The target is a helix-turn-helix DNA binding domain protein.

Target sequence: MSERNKAMYLSRGQVAERLGVQQGALSNYKLPEPDAIIGPLNADGTVPRGTTRGWLPETIDEWHARRPGHGGRPRKHTS

Starting antibody Fv, numbered sequentially along each chain: VH: EVKLVESGGGLVQPGGSLKLSCAASGITFSNYRMSWVRQTPEKRLEWVAYIQRSGSDSYYPDTVKGRFTISRDNAKNSLYLQMSSLRSEDTAMYYCARISLGLFGFRTFDVWGAGTTVTVSS VL: DIQMTQSPSSLSASLGGKVTITCKASQDISNRVAWYQHKPGKGPRLLIQYADNLRPDIPSRFTGSGSGRDYSFSISNLEPEDIAIYYCLQNYLFFTFGGGTQLEIK

This is the structural model for those sequences.
């Protein structure tokens, strides 16, 4: 049986760090839907306010490369 | 048990349009990102589009950007590819593919349909 | 865009033999490589992910290796059912397939 994968997800703060912005500036961004949610859902299936979210680095990098108004110089992809 | 079935392929003239469909079964469709991948007559595989689980974001290579639109209907377990301004180089077998997380969260195409053929010729 | 250069484009080998296929990425892709087998009439089949991780139900005679920009895929103890086209895929940023390798068994 294959080992259950340990995916590396970026926290909201780590997303800001990767994009080179302050974490407070992320409120002005429409980030892509998260790859992971930490914690239970509301009874109606919605995500509770303040729930911890995670993004794969690839999700952020791909979204950033296609984001409207993105600068002309691509960032180097780090792993 | 997991099954992806493409349909909607056919013969079309350059400049024409065609809409492909993919019916998914045996999975909770809304949990998965989905993609279209094509195989050209030269046997090259080319990623064509992928879409987030909710349909909130979609992505394309430059070769089809602005001409193709990927979409999904999670209530119908269905994935779509609207193709417009078709060119002869769009001739290919088009596959519906599921994106799932593998080791360390890497996204791969782990389930594929058998494909539907699109032929663009004058 | 990340390029994947796959070689050879075709090869022929004997039953019971071993073949090796390579892919070179245009940049370091940190093992974000998958290998696929494609037979007529079916969709591609995922064999290996993350450069060397064999999928369940894939025979251990299929192996992958490499790092950085340089990746290899080998099939040992070749069987008739191994006749197919093989592709590498980078999934580091979006998706790029290698050009494919047609395997024949003589």
């Amino acid at each position: 049986m294959s080992e259950r994968n340990k995916a590396m997800y970026l926290s909201r703060g780590q997303v800001a760090e990767r994009l080179g912005v302050q974490q407070g500036a992320l409120s002005n961004y429409k980030l892509p839907e998260p790859d992971a949610i930490i914690g239970p859902l509301n009874a109606d299936g919605t995500v509770p306010r303040g729930t911890t979210r995670g993004w794969l680095p690839e999700t952020i990098d791909e979204w950033h490369a296609r984001r409207p108004g993105h600068g002309g110089r691509p960032r180097k992809h780090t792993s | 048990e997991v099954k992806l079935v493409e349909s909607g392929g056919g013969l079309v003239q350059p400049g024409g349009s065609l809409k492909l469909s993919c019916a998914a079964s045996g999975i909770t469709f809304s949990n998965y990102r989905m993609s279209w991948v094509r195989q050209t007559p030269e046997k090259r595989l080319e990623w064509v589009a992928y879409i987030q689980r909710s349909g909130s974001d979609s992505y394309y290579p430059d070769t089809v950007k602005g001409r193709f639109t990927i979409s999904r209907d999670n209530a119908k377990n269905s994935l779509y590819l609207q193709m417009s301004s078709l060119r002869s180089e769009d001739t290919a077998m088009y596959y519906c593919a599921r994106i799932s997380l593998g080791l360390f969260g890497f996204r791969t195409f782990d389930v594929w349909g058998a494909g539907t053929t699109v032929t663009v010729s004058s | 865009d990340i390029q994947m250069t796959q070689s050879p484009s075709s090869l022929s080998a004997s039953l019971g033999g071993k073949v090796t296929i390579t892919c070179k990425a245009s940049q370091d892709i940190s093992n974000r490589v998958a290998w696929y087998q494609h037979k007529p009439g079916k969709g591609p089949r995922l064999l290996i992910q993350y450069a060397d991780n064999l999928r369940p139900d894939i025979p251990s005679r299929f192996t992958g290796s490499g790092s950085g920009r340089d990746y290899s895929f080998s099939i040992s103890n070749l069987e008739p059912e191994d006749i197919a086209i093989y592709y590498c895929l980078q999934n580091y940023l979006f998706f790029t397939f290698g050009g494919g390798t047609q395997l024949e068994i003589k």

All structures and binding effects here are computational predictions, not experimental measurements.

## Candidate 1

With heavy glutamine 52 to tyrosine, serine 54 to aspartate and leucine 103 to phenylalanine, we'd expect much weaker binding than for the starting design, our first incumbent. Originally, heavy Gln52 rests against target Glu33, heavy Ser54 hydrogen-bonds to it, and heavy Leu103 grazes target Asn5. The variant cannot be placed reliably, so repulsion between the new aspartate and Glu33 is only a guess.

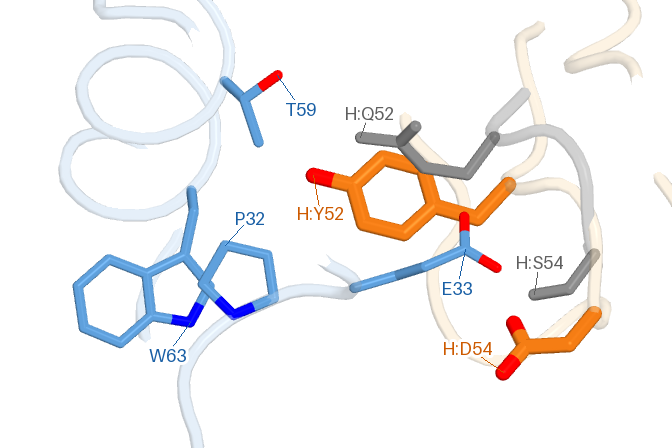
Heavy glutamine 52 to tyrosine and serine 54 to aspartate (old side chains gray, new orange), with target Pro32, Glu33, Thr59 and Trp63 in blue. In every panel, a dashed line is a polar contact in that particular model; the discussion ignores those that don't recur across predictions.

## Candidate 2

With heavy glutamine 52 to serine, the predicted interaction benefits. Simple packing against target Glu33 becomes a hydrogen bond, and heavy Asp57 now bonds to that glutamate's backbone despite their like charges. The shorter side chain probably lets the loop settle closer. This becomes the incumbent.

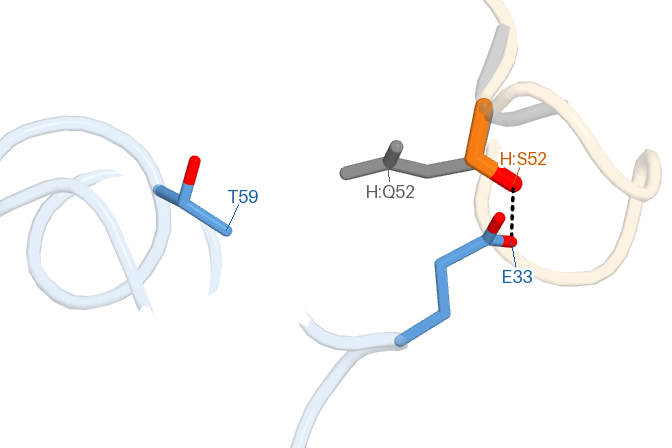
Heavy glutamine 52 to serine, with target Glu33 and Thr59.

## Candidate 3

Heavy phenylalanine 104 to arginine plus light tyrosine 50 to tryptophan renders the antibody a more potent binder in the model. Heavy Phe104 lay against target Arg4, while the long, polar arginine also reaches target Asn5. Neither residue at light 50 makes a lasting contact, though the two mutations' effects can't be separated. Both carry forward.

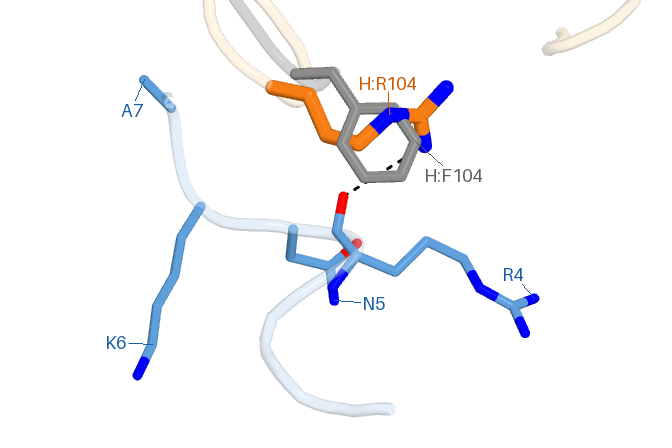
Heavy phenylalanine 104 to arginine, with target Arg4 through Ala7.

## Candidate 4

For heavy glycine 55 to alanine, tyrosine 59 to arginine and arginine 107 to lysine, the computed result is a large loss of binding. No dependable pose emerges. In the incumbent, heavy Gly55 brushes target Glu33, heavy Tyr59 lies on target Trp63 and Arg66, and heavy Arg107 forms a salt bridge with target Glu62. A positive charge beside Arg66 or lysine's shorter reach could be responsible.

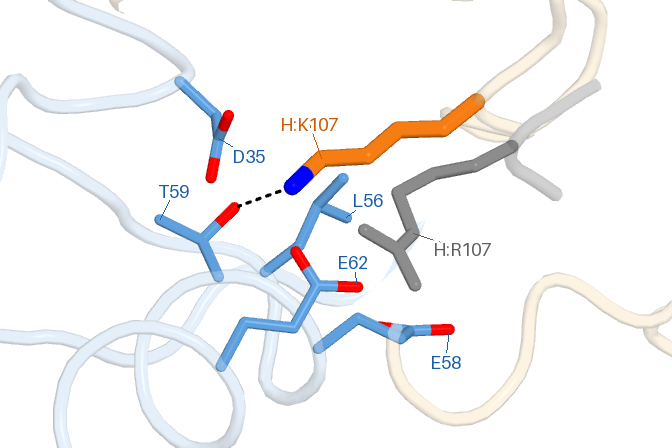
Heavy arginine 107 to lysine, with target Leu56, Glu58 and Glu62.

## Candidate 5

With heavy arginine 33 to alanine, heavy leucine 101 to serine and light tyrosine 92 to glycine, we'd expect weaker binding than the incumbent's. Heavy 33 loses its salt bridge to target Asp35, heavy 101 leaves target Leu56, and heavy Tyr50 lets go of target Glu62. Light 92 stays peripheral. The smaller side chains apparently offer nothing in exchange.

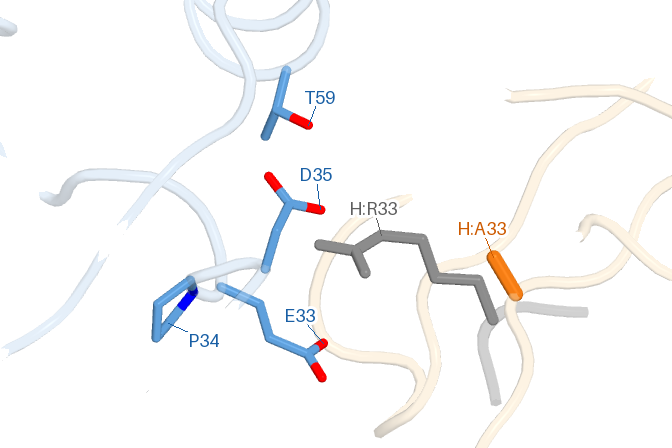
Heavy arginine 33 to alanine, with target Glu33, Asp35 and Thr59.

## Candidate 6

With heavy tyrosine 50 to phenylalanine and aspartate 57 to glycine, the modelled interaction suffers badly. Phenylalanine lacks the hydroxyl that bonded to target Glu62, while glycine gives up target Pro32 and the Glu33 backbone. The pose shifts, plausibly because both footholds go at once.

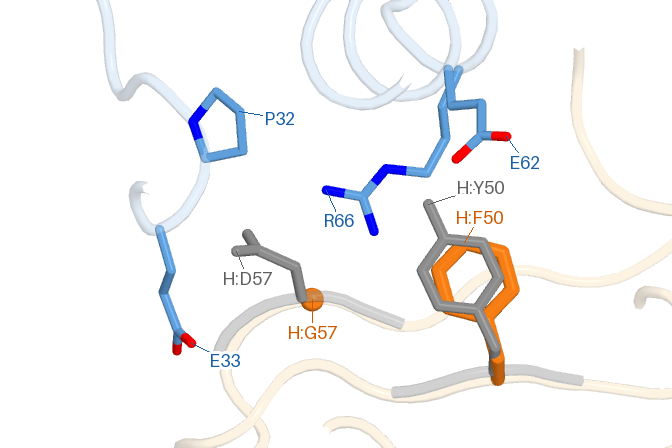
Heavy tyrosine 50 to phenylalanine and aspartate 57 to glycine, with target Pro32, Glu33, Glu62 and Arg66.

## Candidate 7

Heavy leucine 101 to isoleucine leaves predicted binding about as potent as before. Isoleucine keeps the contact with target Leu56 and adds target Asp35 in a shifted pose, suggesting that either hydrophobic shape fits. The incumbent keeps leucine.

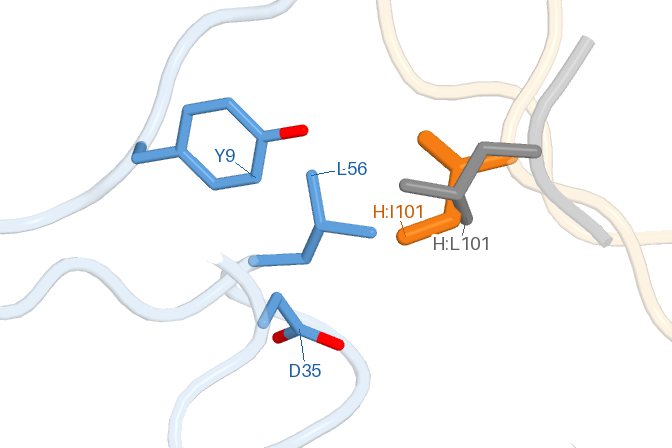
Heavy leucine 101 to isoleucine, with target Tyr9, Asp35 and Leu56.

## Candidate 8

For heavy serine 52 to tyrosine, the predicted result is a loss relative to the incumbent. The ring touches target Pro32, Glu33 and Thr59 and bonds to target Glu62. However, the pose moves, and heavy 52 and Asp57 both lose their hydrogen bonds to target Glu33. The extra bulk seems to spoil a close fit.

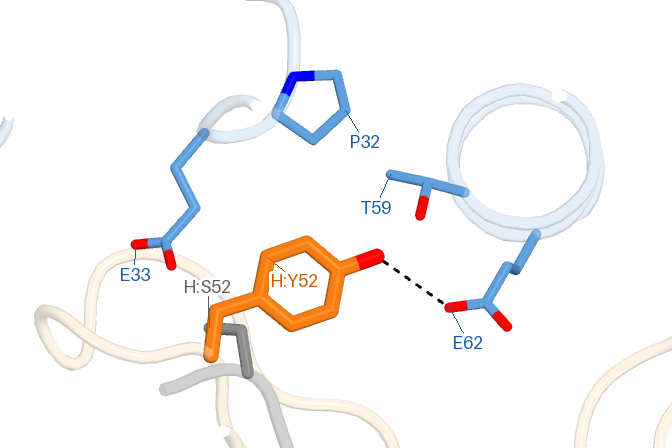
Heavy serine 52 to tyrosine, with target Pro32, Glu33, Thr59 and Glu62.

## Candidate 9

With light aspartate 28 to glutamine and leucine 93 to glutamine, we'd expect weaker binding. Light 28 has no stable contact either way. Light Leu93 sat snugly against target Asp61 and Glu62, which glutamine only skims, and light Phe94 loses target Arg66. The lost packing may outweigh a new salt bridge from heavy Asp57 to that arginine.

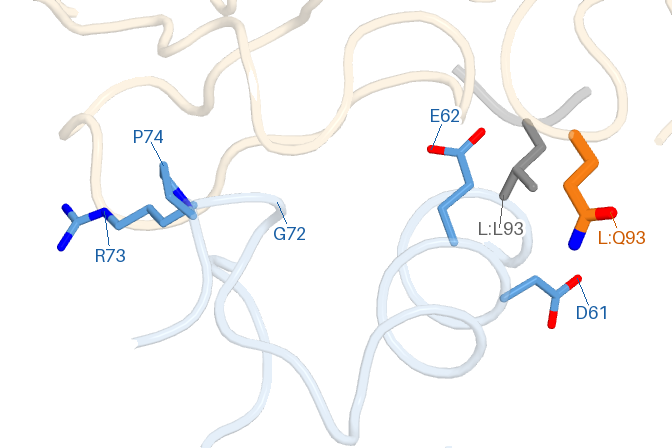
Light leucine 93 to glutamine, with target Asp61 and Glu62.

## Candidate 10

With heavy tyrosine 50 to aspartate and aspartate 57 to tryptophan, the predicted interaction suffers severely. Heavy 50 now presents a negative charge to target Glu62 instead of a hydrogen bond, which is probably repulsive. Tryptophan spreads over target Lys30 to Pro32, Trp63 and Pro74 but drops the bond to the Glu33 backbone. As the pose shifts, heavy Arg33 swaps target Asp35 for Glu62.

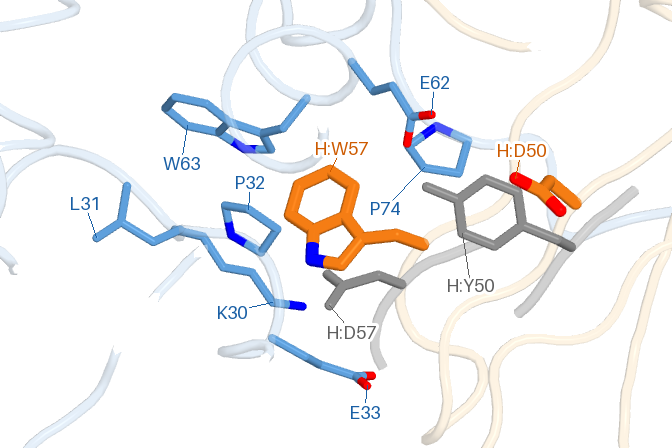
Heavy tyrosine 50 to aspartate and aspartate 57 to tryptophan, with target Pro32, Glu33, Glu62 and Trp63.

## Candidate 11

Heavy serine 54 to leucine makes the antibody neither clearly more nor less potent in predicted binding. The hydroxyl's bond to target Glu33 goes, but the backbone bond stays, and leucine nestles against target Glu33, Gly45 and Thr46. Heavy Ser56 also adds a backbone bond to that glutamate. It looks like an even trade, and the incumbent stays.

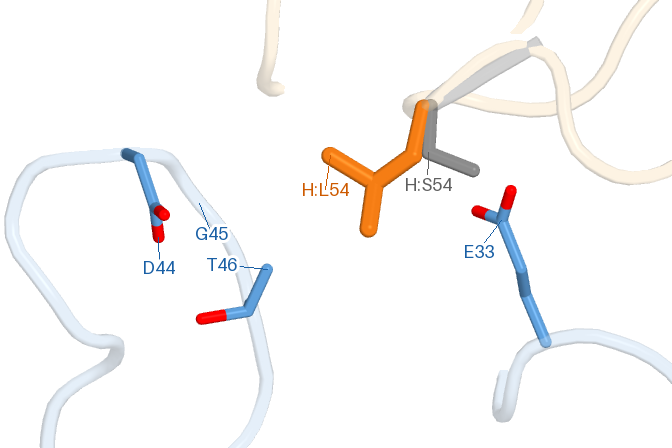
Heavy serine 54 to leucine, with target Glu33, Gly45 and Thr46.

## Candidate 12

For heavy tyrosine 50 to arginine and serine 52 to histidine, computed binding falls below the incumbent's. Arginine replaces tyrosine's hydrogen bond and packing at target Glu62 with a salt bridge, while histidine touches target Glu33 without serine's hydrogen bond. The pose shifts, so matching charge apparently doesn't make up for the altered fit.

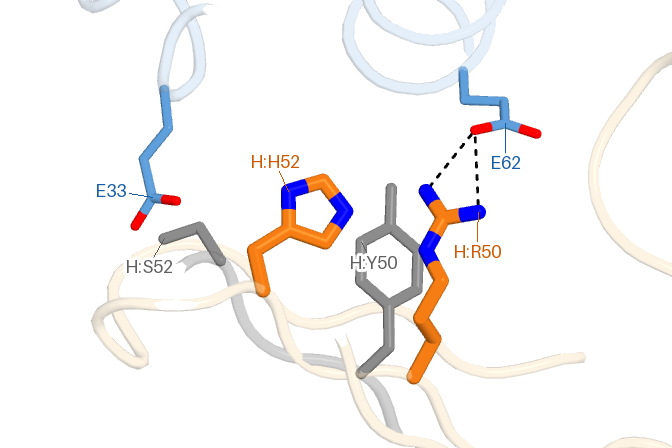
Heavy tyrosine 50 to arginine and serine 52 to histidine, with target Glu33 and Glu62.

## Candidate 13

With heavy serine 54 to asparagine and aspartate 57 to asparagine, we'd expect weaker binding. Heavy Asn57 keeps aspartate's contacts without the like charge near target Glu33. However, the side chains at heavy 54 and 56 stop hydrogen-bonding to that glutamate, which may cost more than the charge relief returns.

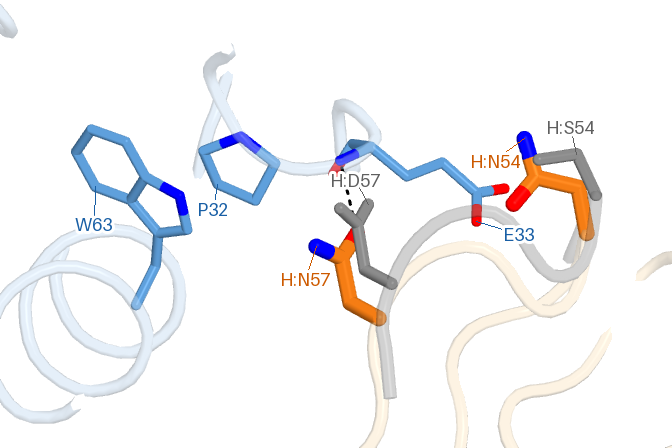
Heavy serine 54 and aspartate 57, each to asparagine, with target Pro32, Glu33 and Trp63.

## Candidate 14

With heavy serine 54 to leucine, heavy leucine 103 to glutamate and light asparagine 31 to tyrosine, the modelled interaction benefits. Heavy Leu54 again reaches target Gly45 and Thr46. Heavy 103 trades packing against target Asn5 for a backbone-to-backbone bond with target Ala7, and light 31, previously unengaged, lies against target Arg4. In the shifted pose, the backbones of heavy Arg53, Gly55 and Ser56 gain bonds to target Glu33.

Heavy Leu54 alone made little difference, so the gain probably depends on the other mutations or the combination. All three enter the incumbent.

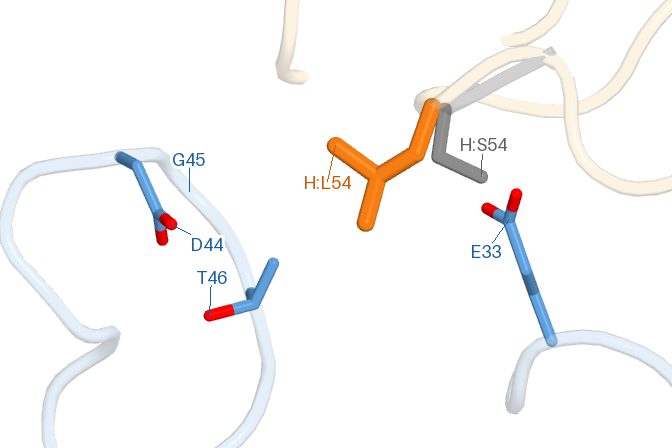
Heavy serine 54 to leucine, with target Glu33 and Asp44 through Thr46.

## Candidate 15

Heavy arginine 33 to methionine, arginine 104 to lysine and arginine 107 to serine render the antibody far less potent in predicted binding. In that order, the arginines held target Asp35 and Thr59, Arg4 and Asn5, and Leu56, Glu58 and Glu62. Losing salt bridges to an acidic surface is a likely cause, but there is no trustworthy pose to check.

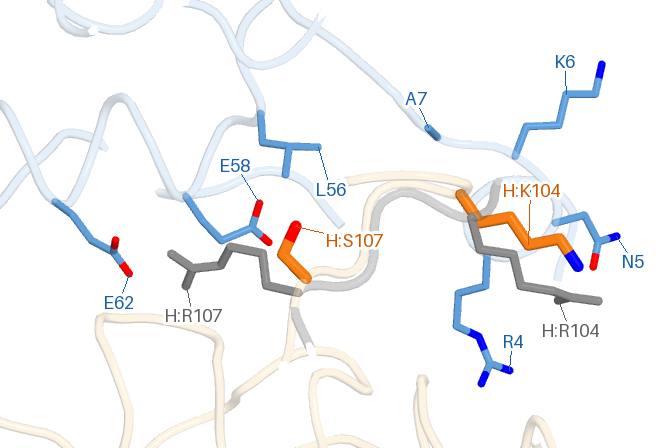
Heavy arginine 104 to lysine and arginine 107 to serine, overlaid on the incumbent's pose, with target Arg4, Asn5, Glu58 and Glu62.

## Candidate 16

For light tyrosine 92 to glycine alone, the predicted result is a large loss. Either residue only brushes target Glu58, so direct contacts don't explain it. Heavy Gly55 loses its bond to target Glu33 and heavy Leu101 leaves target Asp35, perhaps because the tyrosine helps hold the binding loops in shape.

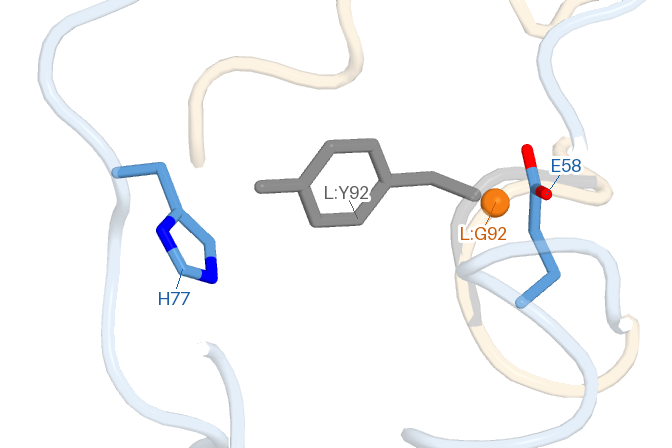
Light tyrosine 92 to glycine, with target Glu58 and His77.

## Candidate 17

With heavy tyrosine 50 to phenylalanine and light aspartate 52 to asparagine, we'd expect weaker binding than the incumbent's. The hydroxyl's bond to target Glu62 disappears, and light 52's salt bridge to target Arg4 becomes a hydrogen bond. That arginine now sits near the like charge of heavy Arg104, and heavy Glu103 loses target Ala7. Either mutation could contribute.

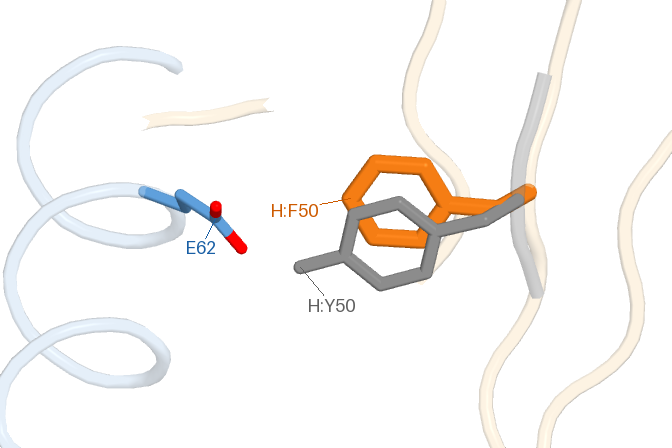
Heavy tyrosine 50 to phenylalanine, with target Glu62.

## Candidate 18

With heavy arginine 53 to lysine, heavy aspartate 57 to asparagine and light serine 30 to glutamine, the predicted interaction suffers. Local contacts explain little: both heavy positions keep their bonds to target Glu33, and light 30 remains unengaged. The cost may be indirect, as heavy Leu101 loses target Asp35 and heavy Glu103 loses target Ala7.

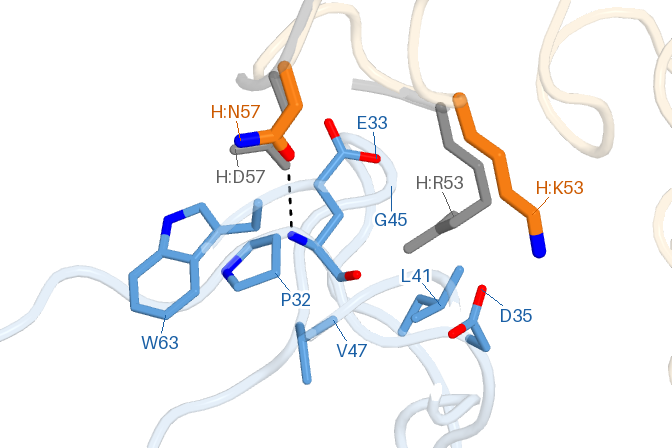
Heavy arginine 53 to lysine and aspartate 57 to asparagine, with target Pro32, Glu33 and Asp35.

## What the predictions favor

Candidate 14 is the best design overall, with a confidently modelled interface and far better predicted binding than the start. It carries heavy Ser52, Leu54, Glu103 and Arg104, plus light Tyr31 and Trp50.

Final sequence: VH: EVKLVESGGGLVQPGGSLKLSCAASGITFSNYRMSWVRQTPEKRLEWVAYISRLGSDSYYPDTVKGRFTISRDNAKNSLYLQMSSLRSEDTAMYYCARISLGERGFRTFDVWGAGTTVTVSS VL: DIQMTQSPSSLSASLGGKVTITCKASQDISYRVAWYQHKPGKGPRLLIQWADNLRPDIPSRFTGSGSGRDYSFSISNLEPEDIAIYYCLQNYLFFTFGGGTQLEIK

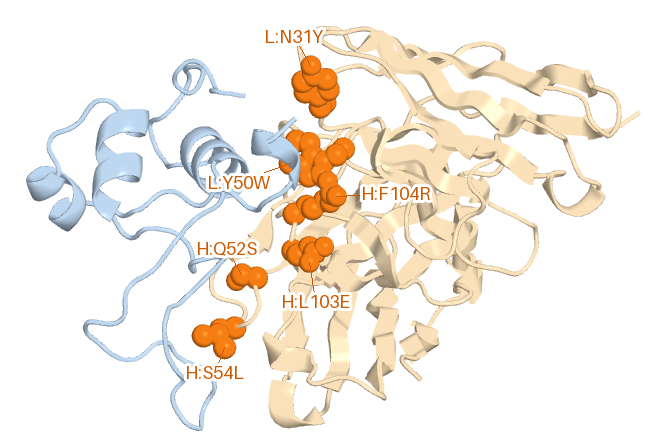
The final complex, with the target pale blue, the binder pale orange and side chains that differ from the start as orange spheres.

The predictions favor a close grip on the target's acidic residues. Target Glu33 is cradled by hydrogen bonds from heavy 52 to 57, many from the backbone. A small serine does best among the residues tried at heavy 52, and heavy 54 accepts serine or leucine. Target Asp35, Glu62 and Glu58 pair with heavy Arg33, heavy Arg107 and light Arg32 respectively, and Glu62 also takes the hydroxyl of heavy Tyr50.

Around these, the models favor hydrophobic or aromatic packing: leucine or isoleucine at heavy 101 on target Leu56, and heavy Tyr59, light Leu93 and light Phe94 along the target helix from Asp61 to Arg66. Target Arg4 is met by light Tyr31, Trp50 and the acidic Asp52, while heavy Arg104 and the backbone of heavy Glu103 hydrogen-bond along target Arg4 to Ala7.

The clearest things to avoid are tyrosine at heavy 52 and glycine at light 92, each tested alone. Combined mutations also argue against removing the salt-bridging arginines or replacing heavy Tyr50, heavy Asp57 or light Leu93. Extra contact is not predicted to help when it costs the close fit around target Glu33.